Mutating a nanobody against a C1q domain-containing protein

The nanobody covers a surface of β-strands and neighbouring loops on its target, a C1q domain-containing protein from Bacillus inaquosorum. Acidic side chains, asparagines and an arginine lie there beside a small hydrophobic patch. All structures and effects on binding described here come from computer prediction, not laboratory measurement.

Target sequence: MAANAASGVLFQNEQFDLANEYNPDTSTFSPRTAGVYSLNAAVEFQANANVDFNLEVVFLVNQDVVGGNNETQAGNLPAVVAITEILQLNAKDTVTVAMRSTAAGTIQETTRTRFAAARVPSLTS

Starting nanobody: DVQLQESGGGSVQAGGSLTLSCTASGLNVNRYDMGWYRQAPGKERELIATIFIGGSTYYKDSVQGRFIITRDNTGDNTKSTVTLQMNRLKPEDTAVYYCNTYDFATEKETWGQGTRVTVSS

In silico complex, binder last:
Amino acid sequence: MAANAASGVLFQNEQFDLANEYNPDTSTFSPRTAGVYSLNAAVEFQANANVDFNLEVVFLVNQDVVGGNNETQAGNLPAVVAITEILQLNAKDTVTVAMRSTAAGTIQETTRTRFAAARVPSLTS
Amino acid sequence: DVQLQESGGGSVQAGGSLTLSCTASGLNVNRYDMGWYRQAPGKERELIATIFIGGSTYYKDSVQGRFIITRDNTGDNTKSTVTLQMNRLKPEDTAVYYCNTYDFATEKETWGQGTRVTVSS
């Protein structure tokens, strides 16, 4: 990936998807039922050059940024940024994960690069 | 498309202060990080400060504690003004300073024209 340029993070290997709410081809979560959802993601990134960098990871809900985190990392080490949100979502809302790095590099497809969503019980389901 | 207007550059003695301002318009304020870069003659442009959508900040080590970035989203959420307060300026801070926006939804950067800061010893 180029410096200061990054797009949606792809999470293409599903572990489970009991309600068929995740499209691995687009790495998009779209709930089938309105409710309160726990959203979790992490991205591991390695810069190409030995330069310090900042890695920002965010959730996009219907293309707006909702929540996020960033870390500054020494250039010879990978960065792992994890994000968690609890959000009320409508059916067919779209949830994706995006990142931005100040240095060129690669997203590492390890167990530290992952996405999960779960519906939490709610009185207004 | 996003339009950027920068102001506040100029000349100052070492130890002095300057405030840079950048107004972004034509944007949805919920989608944009904003920041400041600088480029000294013969050097690469470097990121010096970012204010993230949620209000947290990043600073390059060389400016941490001396520079303060703040953001004010005004009006109907279509304008954002970012201010860089630069304190205890040093000759090595001499550069052209650029305002930058990044839109996560379209993955586009927008750059200002730059404003020159000169710090004399």

Residues are numbered sequentially along each chain, not by an antibody scheme. Mutations are always in the binder, whose binding loops are CDR1, CDR2 and CDR3. Each candidate is built on and compared with the baseline, the best design so far.

1. Asn30 in CDR1 has no stable target contact, and Ser56 in CDR2 grazes target Asn70. Does Asn30Gly + Ser56Arg send predicted binding up, down or leave it flat? Flat, so the baseline stays. Gly30 remains out of contact, while Arg56 hydrogen-bonds to target Asn69. That bond may do little more than replace one to water.

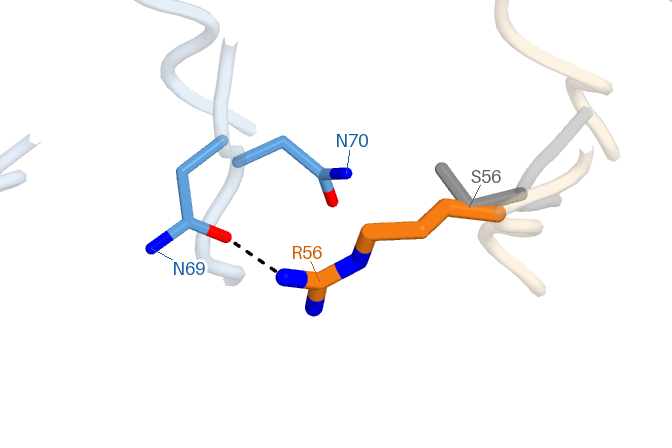
Ser56Arg beside target Asn69 and Asn70, with the old side chain gray, the new one orange and target residues blue. Only one of the repeated predictions is pictured each time, with dashes for its possible hydrogen bonds; a bond that most other predictions lack is treated as absent in the text.

2. Arg31 in CDR1 only brushes target Gln63, Asp64 and Val65. Could Arg31Asn weaken the interaction? Unlikely; it is predicted to strengthen it, and it enters the baseline. Asn31 hydrogen-bonds to target Asp64 and the Val65 backbone, and rests against Val65. Binder Asn28 also bonds to Asp64, though binder Tyr58 leaves target Asn54. A short amide probably fits this strand better than a long, flexible arginine.

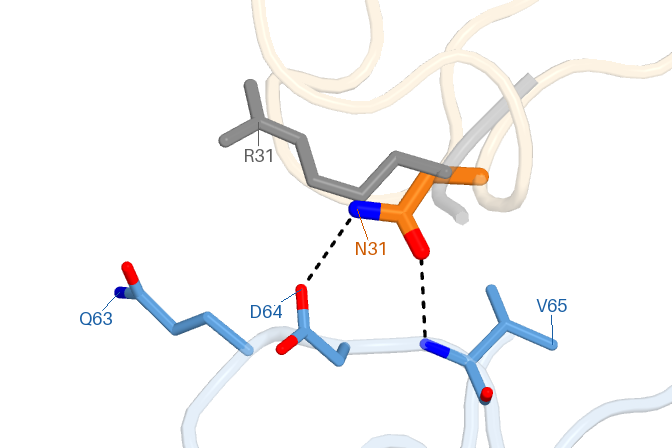
Arg31Asn with target Gln63, Asp64 and Val65.

3. Binder Asn30 skims target Val65, while Asn31 bonds to target Asp64 and Val65. Would swapping in Asn30Ile + Asn31Tyr be an upgrade? No, a predicted downgrade, and it is dropped. Ile30 finds no lasting partner, Tyr31 only grazes Val65, and binder Asn28 loses Asp64. The ring apparently cannot reproduce the amide's hydrogen bonds, although neither mutation is tested alone.

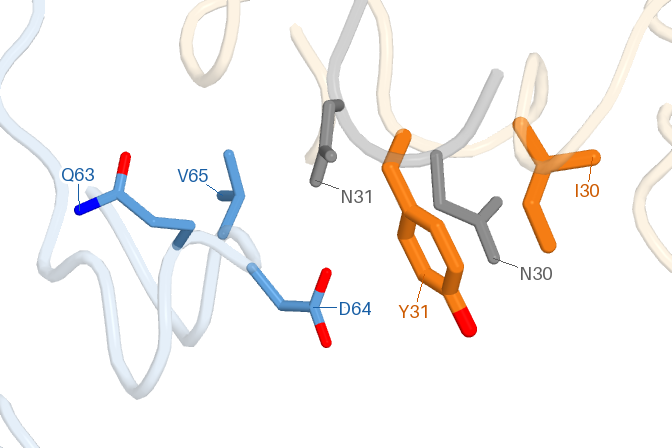
Asn30Ile + Asn31Tyr with target Gln63, Asp64 and Val65.

4. Glu107 in CDR3 lightly touches target Ser7 and Gly8. How does Glu107Gly look for binding? Unremarkable, with predicted binding about the same and the baseline kept. Gly107 brushes target Ala6, binder Tyr102 bonds to the target's Ala5 backbone, and binder Glu109 loses its salt bridge to target Arg100. Glu107 seems to contribute little in this baseline.

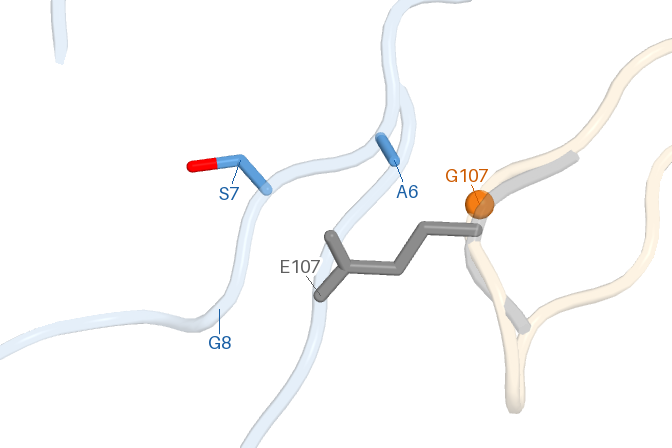
Glu107Gly with target Ala6, Ser7 and Gly8.

5. Phe52 in CDR2 lies against target Asn54, Glu56 and Asn70; Phe104 in CDR3 covers target Glu56, Val58, Val65, Ala98 and Arg100. Is computed binding up, down or flat with Phe52Asn + Phe104Leu? Flat, and the pair is not kept. Asn52 just reaches Glu56 and Asn70, while Leu104 still meets Val58, Val65 and Arg100. New packing of binder Tyr58 against target Asn54 and binder Ala105 against target Leu60 may offset the lost rings.

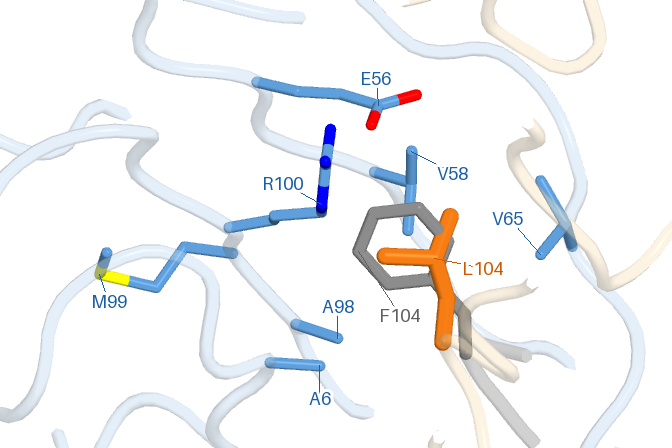
Phe104Leu with target residues including Val58, Val65 and Arg100.

6. Asp33 in CDR1 forms a salt bridge with target Arg100 but sits near the similarly charged target Glu56. Could Asp33Met weaken the interaction? Unlikely; it is expected to stay similar, so Asp33 remains. Met33 leans on Arg100. Binder Thr50 and the Ile53 backbone bond to target Asn54 and Glu56 respectively, while CDR1 loses its bonds to target Asp64. Reduced repulsion and new contacts plausibly balance the losses.

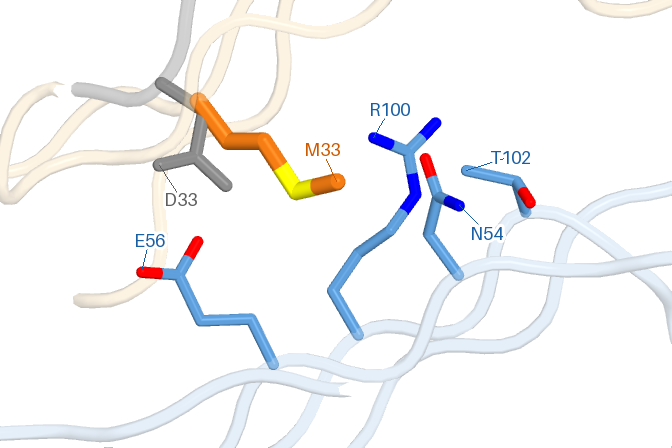
Asp33Met with target Asn54, Glu56, Arg100 and Thr102.

7. Binder Asn31 bonds to target Asp64 and Val65, and Ile53 in CDR2 rests on that valine. Suppose Asn31His + Ile53Leu goes in: is that an upgrade? No, the model gives a downgrade. Leu53 keeps the valine contact and His31 still bonds to Asp64, but the Val65 backbone bond disappears, as does binder Asn28's bond to Asp64. Losing the backbone bond may matter, though Leu53 could share the blame.

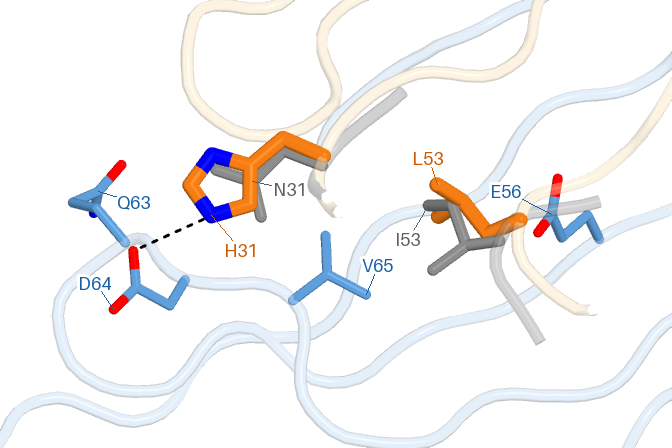
Asn31His + Ile53Leu with target Glu56, Gln63, Asp64 and Val65.

8. Asn28 and Asn31 in CDR1 both hydrogen-bond to target Asp64. How does Asn28Leu + Asn31Trp look? Very poor; predicted binding deteriorates sharply. The nanobody cannot be placed reliably, so its new contacts are unknown. Bulky, largely nonpolar side chains are presumably ill suited to replace amides facing a carboxylate.

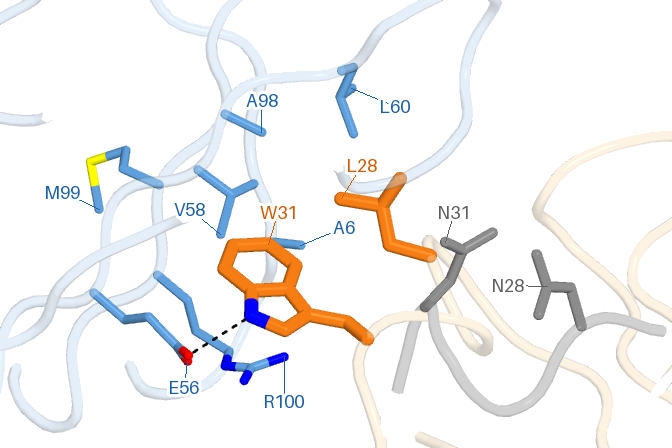
Asn28Leu + Asn31Trp, with target residues including Glu56, Val58, Leu60 and Arg100.

9. Binder Asp33 pairs with target Arg100, and binder Phe52 covers target Asn54, Glu56 and Asn70. Up, down or flat: where does Asp33Glu + Phe52Asp take predicted binding? Down. Glu33 keeps the salt bridge, but both new carboxylates lie near Glu56, and binder Asn28 loses target Asp64. Extra negative charge beside an acidic target residue is the likely cost.

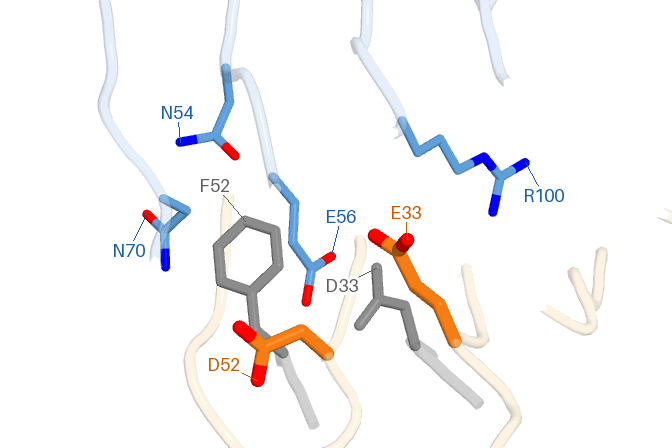
Asp33Glu + Phe52Asp with target Asn54, Glu56, Asn70 and Arg100.

10. Binder Asn31 holds target Asp64 and Val65, while binder Asp33 bridges to target Arg100. Could Asn31Gly + Asp33Arg weaken the interaction? Yes, it is predicted to weaken it greatly. No trustworthy arrangement of the complex emerges. Glycine removes the bonding amide, and arginine might repel Arg100, but their effects cannot be separated.

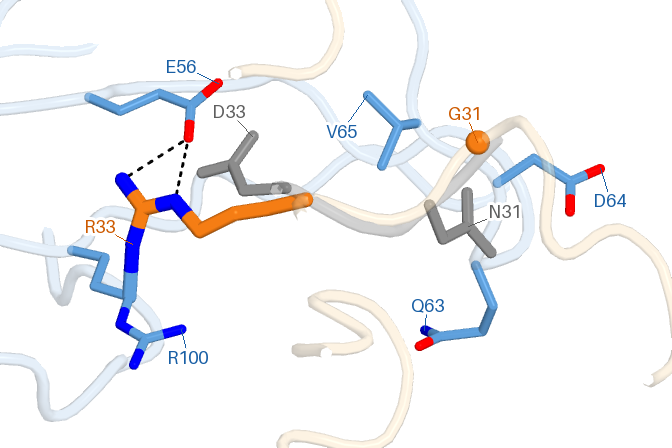
Asn31Gly + Asp33Arg with target Glu56, Gln63, Asp64, Val65 and Arg100.

11. Tyr58 in CDR2 sits against target Thr72, and binder Asn31 bonds to target Asp64 and Val65. Would Asn31Ile + Tyr58Thr be an upgrade? No, a large predicted downgrade, with placement too uncertain to read contacts. Isoleucine's side chain cannot hydrogen-bond and threonine offers less surface than a ring, so either could contribute.

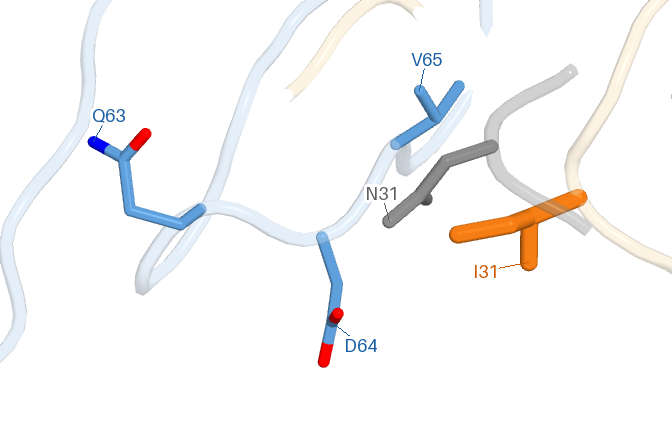
Asn31Ile with target Gln63, Asp64 and Val65.

12. Binder Asn30 makes only glancing contact with target Val65. How does Asn30Met look? Unremarkable; computed binding hardly changes, and the baseline stands. Met30 touches Val65 just as lightly, suggesting a peripheral position. The salt bridge from binder Glu109 to target Arg100 vanishes without evident cost.

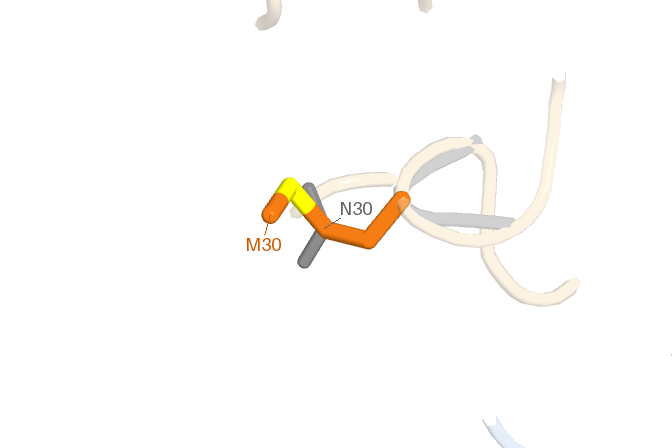
Asn30Met, with no target residue near enough to draw.

13. Binder Phe52 contacts target Asn54, Glu56 and Asn70, and Glu109 in CDR3 pairs with target Arg100. Is modelled binding up, down or flat after Phe52Tyr + Glu109Arg? Far down, with no dependable structure to inspect. Other candidates lose that salt bridge harmlessly, so repulsion from Arg100 or crowding by the tyrosine hydroxyl is a more plausible cause.

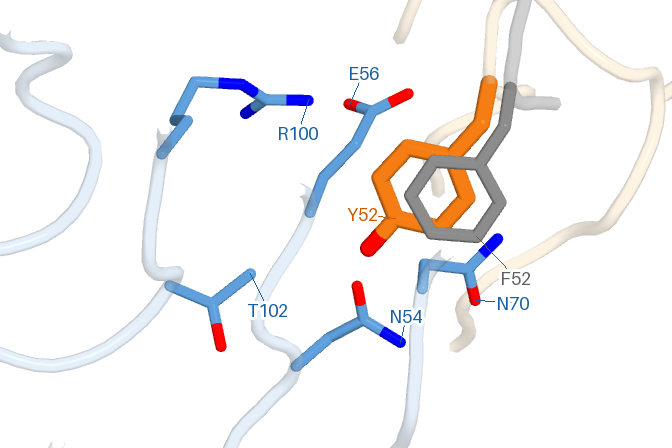
Phe52Tyr with target Asn54, Glu56, Asn70, Arg100 and Thr102.

14. In CDR2, Gly54 has no consistent target contact and Tyr58 rests on target Thr72. Could Gly54Arg + Tyr58Phe weaken the interaction? Unlikely; the prediction is stronger binding, and both mutations join the baseline. Arg54 lies along target Gly67 and Gly68, bonding to the latter's backbone. Phe58 nestles among target Asp52, Phe53, Asn54, Thr72 and Thr102. Arginine's reach and a ring seated closer without its hydroxyl may both help.

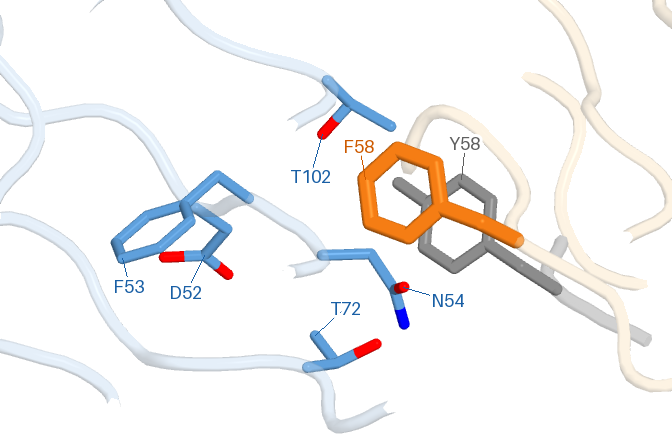
Tyr58Phe with target Asp52, Phe53, Asn54, Thr72 and Thr102.

15. Binder Phe52 still meets target Asn54, Glu56 and Asn70, while Tyr102 in CDR3 touches target Ala6 and Arg100. Would Phe52Asn + Tyr102Ile be an upgrade? Yes, a predicted upgrade, and the new baseline. Asn52 stays against Glu56, and Ile102 adds target Asn4 to the tyrosine's contacts. Binder Leu47, Phe104 and Glu107 gain packing against target Asn4, Ala6 and Ser7 respectively. A closer fit to this N-terminal loop may outweigh hydrogen bonds lost elsewhere, though neither mutation is isolated.

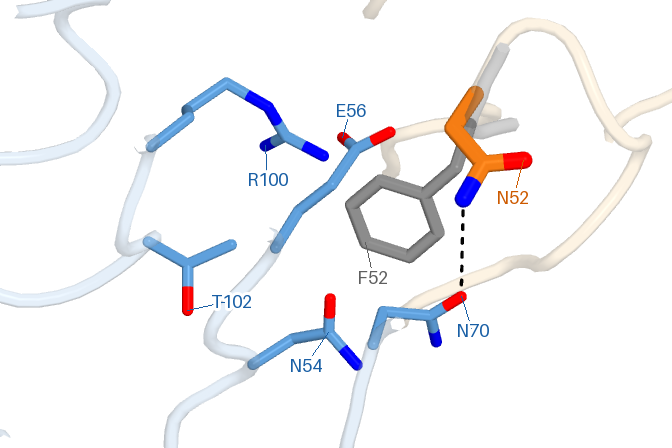
Phe52Asn with target Asn54, Glu56, Asn70, Arg100 and Thr102.

16. Binder Arg54 now forms a salt bridge with target Glu56 and touches Gly68. Binder Glu107 lies against target Ala6 and Ser7 and bonds to the Gly8 backbone. How does Arg54Leu + Glu107Ile look? Poor; predicted binding deteriorates, and neither is kept. Leu54 contacts target Gly68, Asn69 and Asn70, and Ile107 retains Ala6 and Ser7. Nonpolar packing apparently fails to repay the lost salt bridge and backbone bond.

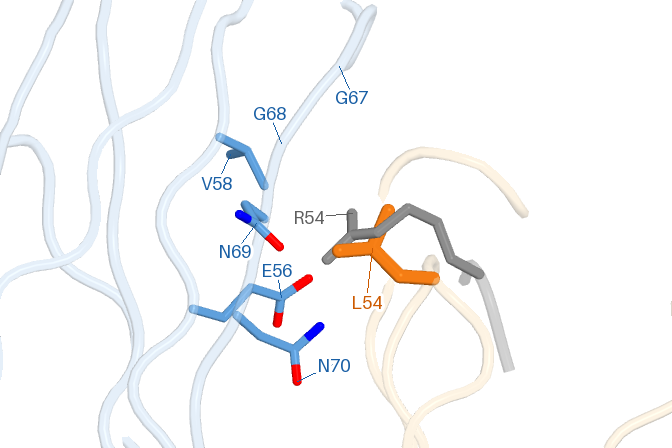
Arg54Leu with target residues including Glu56, Gly68, Asn69 and Asn70.

17. Binder Asn30 grazes target Val65, while binder Asp33 pairs with target Arg100 near Glu56. Does Asn30Ala + Asp33Asn leave predicted binding up, down or flat? Down, so the baseline holds. Ala30 still grazes Val65; Asn33 bonds to Glu56 and touches Arg100 without a salt bridge. Binder Asn31 loses target Asp64, and binder Ile53 leaves Val65. Since Asp33Met is tolerated in an earlier baseline, the combined losses seem a better explanation than the missing charge alone.

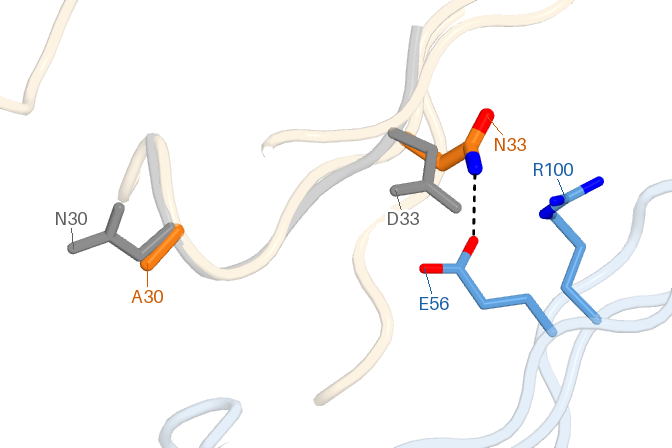
Asn30Ala + Asp33Asn with target Glu56 and Arg100.

The best design is candidate 15, carrying Arg31Asn + Phe52Asn + Gly54Arg + Tyr58Phe + Tyr102Ile. It is predicted to bind far better than the starting nanobody, and its interface is modelled with confidence.

Final nanobody: DVQLQESGGGSVQAGGSLTLSCTASGLNVNNYDMGWYRQAPGKERELIATINIRGSTFYKDSVQGRFIITRDNTGDNTKSTVTLQMNRLKPEDTAVYYCNTIDFATEKETWGQGTRVTVSS

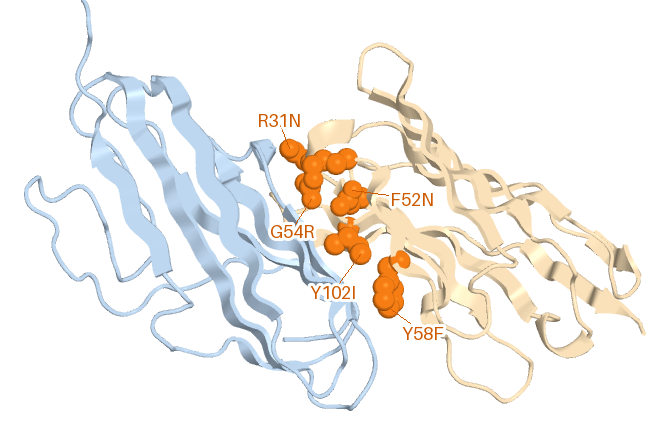
The final complex, with the target pale blue, the binder pale orange and side chains that differ from the start as orange spheres.

Against this target, the predictions favor a compact amide at binder position 31, bonding to target Asp64 and the Gln63 and Val65 backbone. Arg31Asn is the only gain traced to a single mutation. In CDR2 they favor the pairing of Arg54, a long, positive side chain near target Glu56 and Gly68, with Phe58, a nonpolar ring among target Phe53, Asn54 and Thr72. Neutral Asn52 together with branched, hydrophobic Ile102 is also favored, the latter meeting the target's N-terminal loop.

Around these, binder Ile53 and Phe104 supply hydrophobic cover for target Val65, with Phe104 also reaching Val58. Binder Asp33 pairs with target Arg100, and binder Glu107 bonds to the target's Gly8 backbone. Binder position 30 appears to offer little.

The predictions disfavor every candidate that replaces Asn31, as well as those that add negative charge near target Glu56, put arginine at binder positions 33 or 109 near target Arg100, or make binder positions 54 and 107 both nonpolar. Each of these warnings rests on paired mutations, so the share of any one change remains uncertain.